Engineer: The target is a DUF4250 domain-containing protein from Gammaproteobacteria: MELEHPEHLNPFILLGIVNEKLRLTCNSLDQLADEMDMSKQEIESQLHKIRFHYQPLNNQFVQD

The starting design is an antibody Fv: VH: QVQLVQSGAEVKKPGSSVKVSCKASGYTSNEASVHWVRQAPGQGLEWMGEIILLFGRIDYNQRFKGRVTITADESTSTAYMELSSLRSEDTAVYYCARTQYSDPDDIEIWGQGTLVTVSS VL: DIVMTQTPLSLSVTPGQPASISCRSSQSVQENGGTVFLHWYLQKPGQSPQLLIYEASKRASGVPDRFSGSGSGTDFTLKISRVEAEDVGVYYCMQSPTTPDTFGQGTKLEIK

Structure prediction before any mutation:
């Protein structure tokens, strides 16, 4: 079952989901946010909890 | 449900090292962080560092980086903090705190504290 | 380092009266339009710290509703609407996870 509130996911699960989408189907953080129906800021702040940030050059969230 | 039990109080001489353990009991997963925080007698709280268990990522407060080593043993659900080159100013209660990341909410628990006394 | 400055450092309060504690950070602890990474802890006498308020305004599980937090950017407040004897201890604000994580100096709450 797919989770309906991805912003409530633990950040390790969210990281796996977002990086897979950025690798396979989304070309940018903007496109990712659209697809997930989340704000970019919410994705970024959830992943900041585990000290990850978005790196545009790689189109991936990477460790700080 | 989860409890953190720390190792017992220690009395140390200046220049030696201490290693404090922090064992989690109950259900745990590696989707967690363990923080180390100390408190000198009558003083406030001071963050020493964190290990993010799933990644093995460790971040140190630079004030301690040369003297603090944080490790974890996943097979025993135990985190460790070792402080070397002890000085009298290192006399403090050392706490571990664990954030367990779970859906829908994170759970944060603290160990009971370990008094380390450094006496000359 | 983000310096967290609490005021006052000490309070003496008659039971049933309100209390208010301020915390200021040396730089913003709020992501642009996102989560506020400001948290409040209580350390009761002889005990480990316990989380009271996370993300500026959210009460941790089991925390009575007489505790409330507010603020944004660099200015934050913890309020206790009616102080009870069990509220005695030292209150700390804390920011995490901008490294190094930092605490305020603490505010000691006593009962008159």

How does it sit on the target?

Analyst: The structures are modelled, so every binding effect is a prediction, not a measurement. Numbering runs sequentially along each chain.

Heavy-chain Ile52, Leu54, Phe55 and Tyr101 surround a hydrophobic patch at target Phe12 and Ile50. Target Arg51 forms salt bridges with heavy-chain Glu50 and Asp59 and light-chain Asp101. The light chain also covers the target helix carrying Ser45, His48 and Lys49.

Engineer: Light-chain Thr98, in CDR-L3, only grazes target His48. If I order the T98I design, should it bind better or worse than the start?

Analyst: Neither; predicted binding is about the same. Isoleucine makes no lasting target contact, which suggests this side chain contributes little. The start remains the running best.

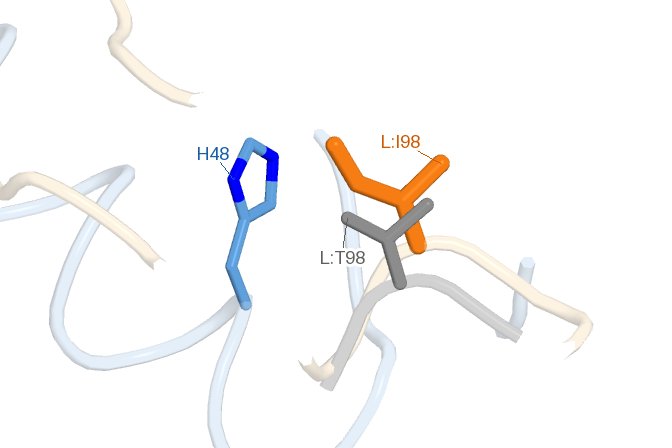
Light-chain T98I beside target His48, with the old side chain gray, the new one orange and target residues blue. Here and below, any dashes link polar atoms that lie close in one sampled model; a bond that most other predictions lack is treated as absent in the text.

Engineer: Heavy-chain Glu31, in CDR-H1, hydrogen-bonds to target Asn10 and rests against Phe12. Could E31T cost some grip?

Analyst: No, the modelled grip stays much as before. Threonine keeps the Phe12 contact without the hydrogen bond, so that bond seems dispensable.

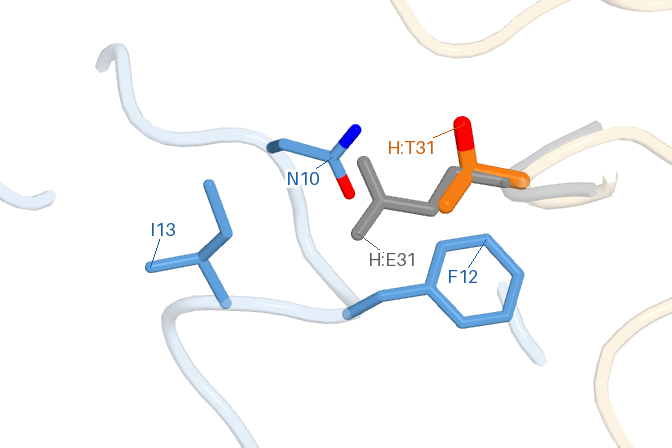
Heavy-chain E31T with target Asn10, Phe12 and Ile13.

Engineer: Heavy-chain Arg57, in CDR-H2, lies against target Arg51 and Asp64 and hydrogen-bonds to their backbones. Is R57N better, worse or equivalent?

Analyst: Equivalent, by prediction. The shorter asparagine gives up those contacts and touches target Gln63, so arginine's reach and charge appear optional.

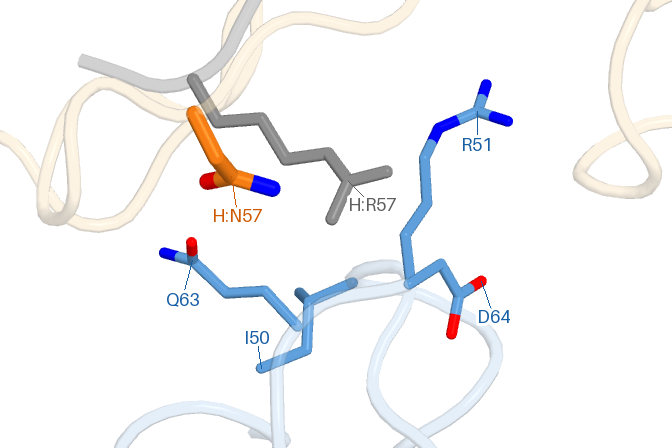
Heavy-chain R57N with target Ile50, Arg51, Gln63 and Asp64.

Engineer: Light-chain Glu31, in CDR-L1, touches target Ser45. Light-chain Pro97, in CDR-L3, contacts target His48 and Lys49, and its backbone hydrogen-bonds to Arg51. I need at least a match for the running best. Does E31L+P97H clear that bar?

Analyst: Yes, and it is predicted to surpass it by far, becoming the running best. Leucine lies against target Glu44 and His48, while the histidine backbone hydrogen-bonds to His48. Target Lys49 gains a salt bridge with heavy-chain Asp106 and a backbone hydrogen bond with heavy-chain Tyr101, although heavy-chain Asp59 loses its bridge to target Arg51.

Replacing an acid near target Glu44 may relieve repulsion and add nonpolar contact, but neither mutation can be credited alone.

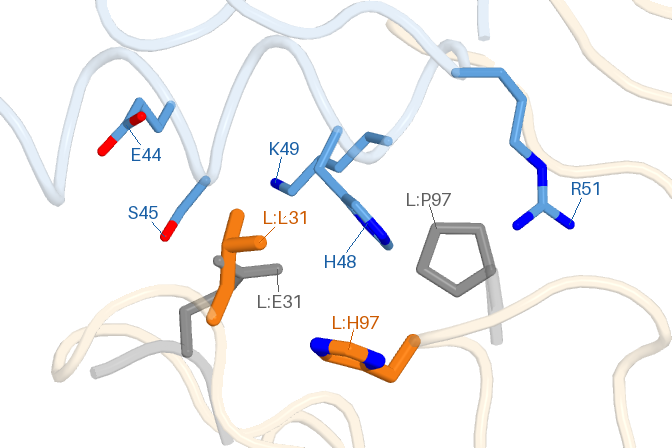
Light-chain E31L+P97H with target Glu44, Ser45, His48, Lys49 and Arg51.

Engineer: Heavy-chain Ser102, in CDR-H3, has no persistent target contact, while light-chain Asn32, in CDR-L1, hydrogen-bonds to target Glu44. Does S102N+N32S bind better or worse than the running best?

Analyst: Worse; predicted binding drops. Neither new residue holds onto the target. Serine may be too short to reach Glu44, though the heavy-chain mutation could also contribute.

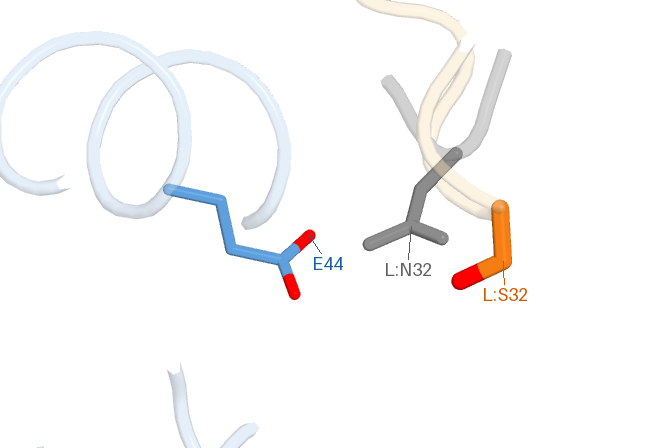
Light-chain N32S with target Glu44.

Engineer: Heavy-chain Asp106, in CDR-H3, has that salt bridge to target Lys49. Could D106W loosen the grip?

Analyst: Yes, the modelled grip loosens. Tryptophan finds no stable partner, and light-chain Glu55 pairs with Lys49 instead. Since the lysine stays paired, the cost may come from fitting a bulky ring into this loop.

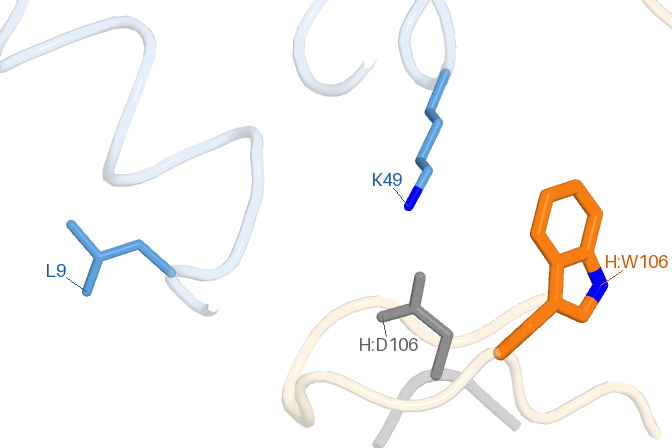
Heavy-chain D106W with target Leu9 and Lys49.

Engineer: Heavy-chain Phe55, in CDR-H2, nestles among target Phe12, Leu15, Ile50 and Phe52. Heavy-chain Asp103, in CDR-H3, skims target Leu9. How does F55P+D103G rate?

Analyst: As a worse binder, by prediction. Proline only brushes target Gln63, and glycine lightly touches target His8, Leu9 and Asn10. Taking the ring out of the hydrophobic patch is the likely cause, but the glycine's effect cannot be separated.

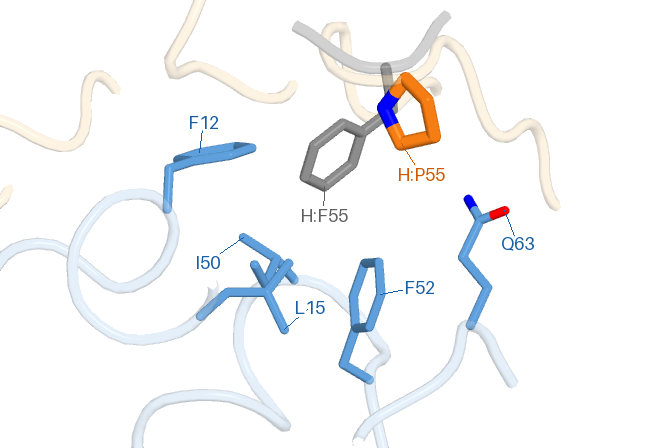
Heavy-chain F55P with target Phe12, Leu15, Ile50, Phe52 and Gln63.

Engineer: Light-chain Phe37, in CDR-L1, sits against target Ser45 and His48. Does F37Y at least match the running best?

Analyst: No, it is expected to fall short. Tyrosine keeps His48 but loses Ser45, and light-chain Leu31 comes away from target His48. The added hydroxyl may fit poorly against the helix.

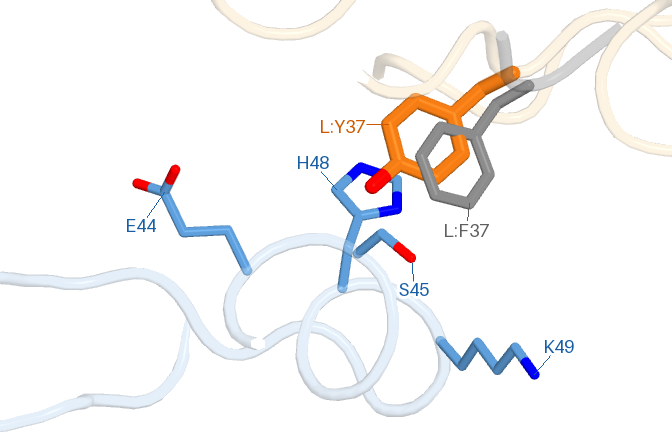
Light-chain F37Y with target Glu44, Ser45, His48 and Lys49.

Engineer: Could light-chain F37A, removing that ring from target Ser45 and His48, weaken the hold?

Analyst: Yes, the computed hold weakens. Alanine scarcely reaches His48, and light-chain Asn32 and Thr35 lose their hydrogen bonds to the helix, though others form. With tyrosine also worse, this spot seems to suit phenylalanine's size and nonpolar ring.

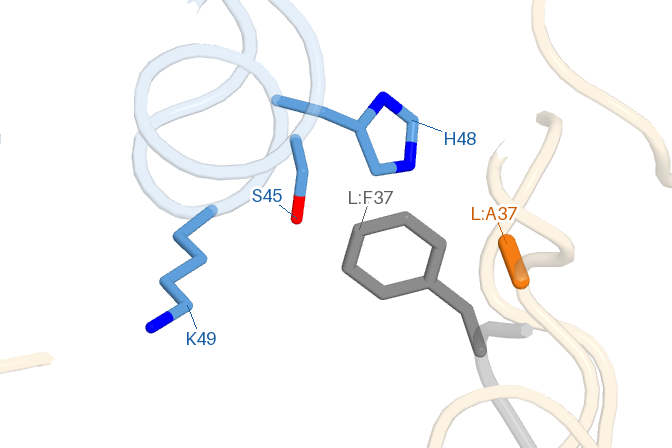
Light-chain F37A with target Ser45, His48 and Lys49.

Engineer: Heavy-chain Glu31 still bonds to target Asn10 and touches Phe12. Evaluate E31D: better, worse or equivalent?

Analyst: Equivalent in the predictions. Aspartate keeps both contacts, so the shorter acid apparently reaches far enough.

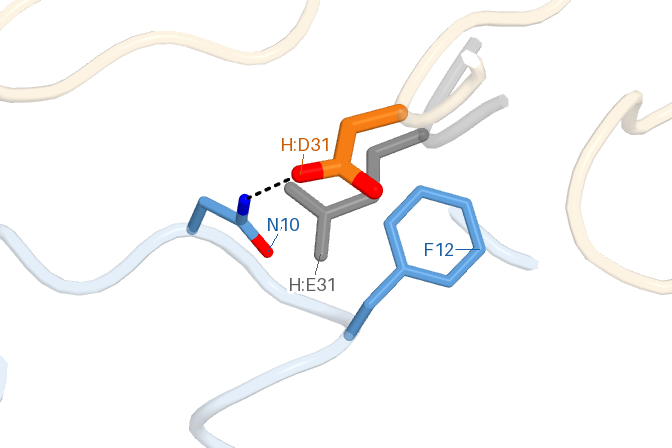
Heavy-chain E31D with target Asn10 and Phe12.

Engineer: Heavy-chain Ile52, in CDR-H2, contacts target Phe12, Ile50 and Arg51. Is I52F at least as good as the running best?

Analyst: Yes, it is predicted to match it. The ring keeps Ile50 and Arg51 but leaves Phe12, so extra bulk seems tolerated without benefit. The bond from light-chain Asn32 to target Glu44 also disappears, which cautions against blaming the S102N+N32S result on that bond alone.

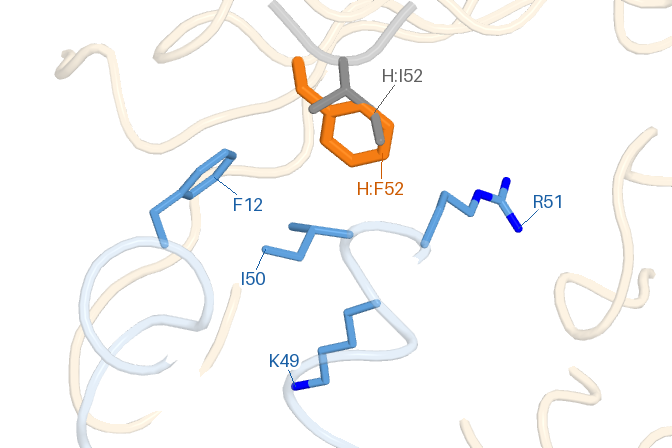
Heavy-chain I52F with target Phe12, Lys49, Ile50 and Arg51.

Engineer: Heavy-chain Phe55 occupies the hydrophobic patch, and light-chain Thr35, in CDR-L1, touches and hydrogen-bonds to target Ser45. If I order F55D+T35N, should I expect better or worse binding?

Analyst: Far worse; predicted binding drops sharply. Aspartate retains only target Phe12, while asparagine shifts to target Gln41 and bonds to its backbone. A charge is probably costly among nonpolar side chains, though either mutation could contribute.

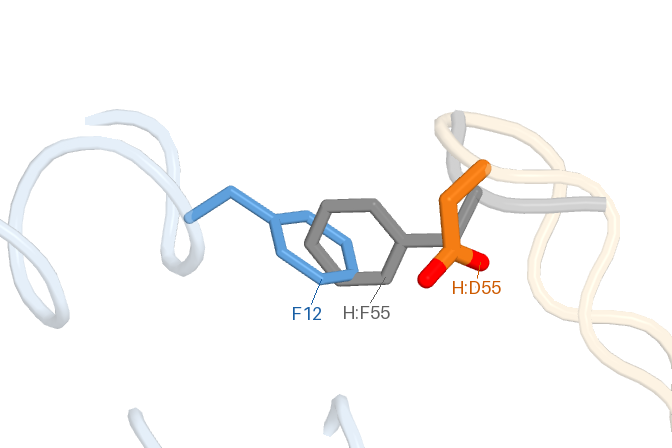
Heavy-chain F55D with target Phe12, the old binder laid onto the new pose.

Engineer: Back to heavy-chain Ile52, against target Phe12, Ile50 and Arg51. Could I52Q cost some grip?

Analyst: No, the predicted grip is about unchanged. Glutamine touches Phe12 and hydrogen-bonds to the Ile50 backbone, and heavy-chain Asp59 regains its bridge to target Arg51. Polar gains may offset lost nonpolar contact. The running best still carries only light-chain E31L+P97H.

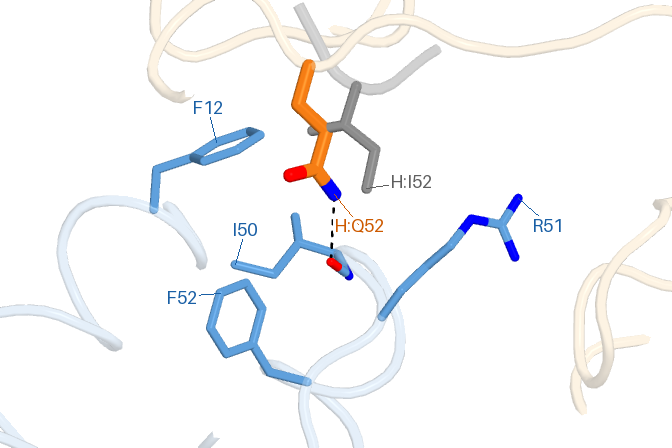
Heavy-chain I52Q with target Phe12, Ile50, Arg51 and Phe52.

Engineer: Heavy-chain Tyr101, in CDR-H3, touches target Pro11, Phe12, Lys49 and Ile50 and bonds to the Lys49 backbone. Is Y101W better, worse or equivalent?

Analyst: A better binder by prediction, and the new running best. Tryptophan lies against target Asn10 and Pro11, while target Lys49 switches its salt bridge from heavy-chain Asp106 to light-chain Glu55. The broader ring may suit the surface around Pro11, but the contacts alone do not explain the gain.

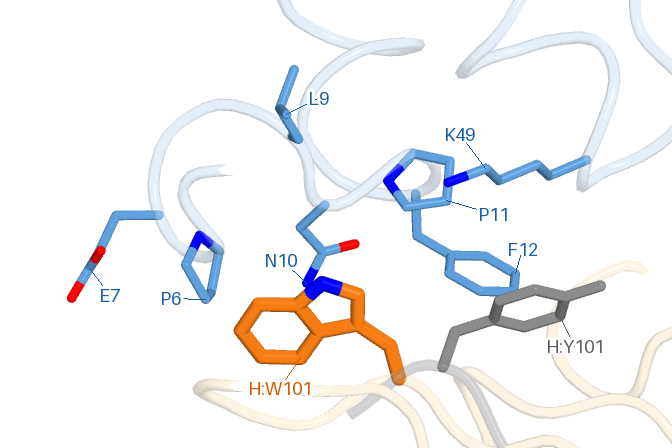
Heavy-chain Y101W with target Leu9, Asn10, Pro11, Phe12 and Lys49 among the residues shown.

Engineer: Heavy-chain Ala32, in CDR-H1, just brushes target Phe12. Does A32N meet the new bar?

Analyst: No, its predicted binding falls short. Asparagine also only brushes Phe12, and contacts are gained elsewhere, so the cause is unclear. A larger polar group may be awkward here.

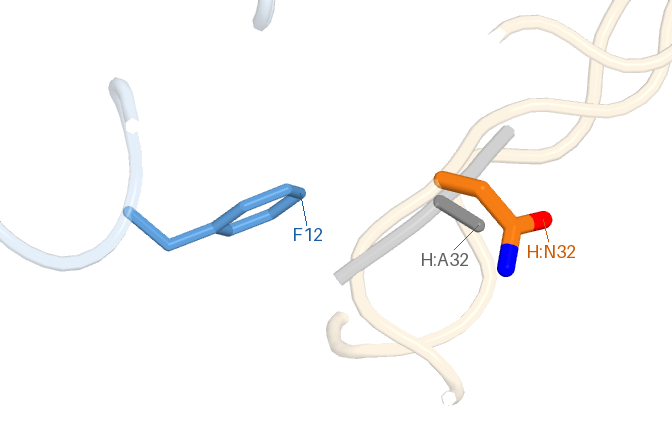
Heavy-chain A32N with target Phe12.

Engineer: Heavy-chain Trp101 rests on target Asn10 and Pro11. Does W101Q bind better or worse than the running best?

Analyst: Far worse; computed binding falls steeply. Glutamine keeps only Pro11. Together with the tyrosine comparison, this suggests that a broad aromatic face matters here.

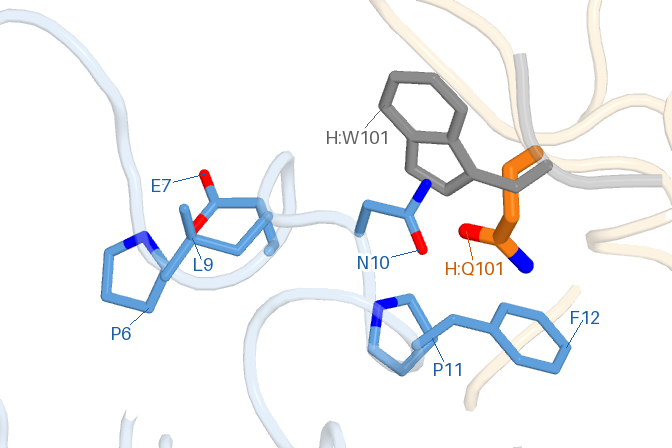
Heavy-chain W101Q with target Pro6, Glu7, Leu9, Asn10, Pro11 and Phe12.

Engineer: Heavy-chain Leu54, in CDR-H2, leans on target Phe12. Could L54F loosen the grip?

Analyst: No, the modelled grip tightens, making this the running best. Phenylalanine touches the same target residue, so the gain may reflect a better fit between two aromatic rings.

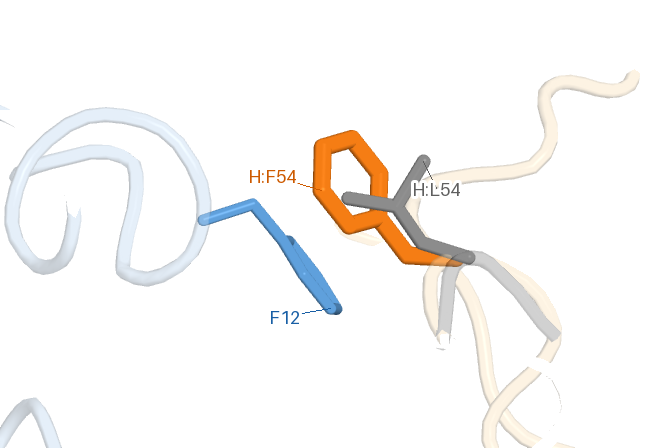
Heavy-chain L54F with target Phe12.

Engineer: Which design is best overall?

Analyst: The one combining light-chain E31L+P97H with heavy-chain L54F+Y101W. It is predicted to bind far better than the start, and its interface is modelled with confidence.

Its sequence is: VH: QVQLVQSGAEVKKPGSSVKVSCKASGYTSNEASVHWVRQAPGQGLEWMGEIILFFGRIDYNQRFKGRVTITADESTSTAYMELSSLRSEDTAVYYCARTQWSDPDDIEIWGQGTLVTVSS VL: DIVMTQTPLSLSVTPGQPASISCRSSQSVQLNGGTVFLHWYLQKPGQSPQLLIYEASKRASGVPDRFSGSGSGTDFTLKISRVEAEDVGVYYCMQSHTTPDTFGQGTKLEIK

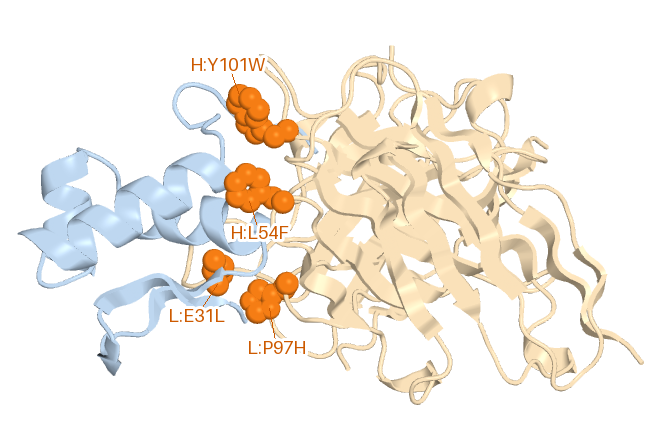
The whole final complex, with the target pale blue, the binder pale orange and side chains that differ from the start as orange spheres.

Engineer: What does this target want from a binder?

Analyst: The predictions favor aromatic side chains at heavy-chain positions 54, 55 and 101. In the best design, Phe54 meets target Phe12, Phe55 spans target Phe12, Leu15, Ile50 and Phe52, and Trp101 covers target His8 through Pro11.

Along the target helix from Glu44 to Lys49, they favor light-chain Phe37, with Leu31 and His97 supported only as a pair. Acids also remain opposite the target's positive charges: heavy-chain Glu50 and light-chain Asp101 at Arg51, and light-chain Glu55 at Lys49, though no mutation tests them.

Heavy-chain positions 31, 52 and 57 and light-chain position 98 tolerate the substitutions tried. The predictions disfavor glutamine at heavy-chain 101, tryptophan at heavy-chain 106, asparagine at heavy-chain 32, and tyrosine or alanine at light-chain 37. On the evidence of paired mutations only, they also argue against proline or aspartate at heavy-chain 55.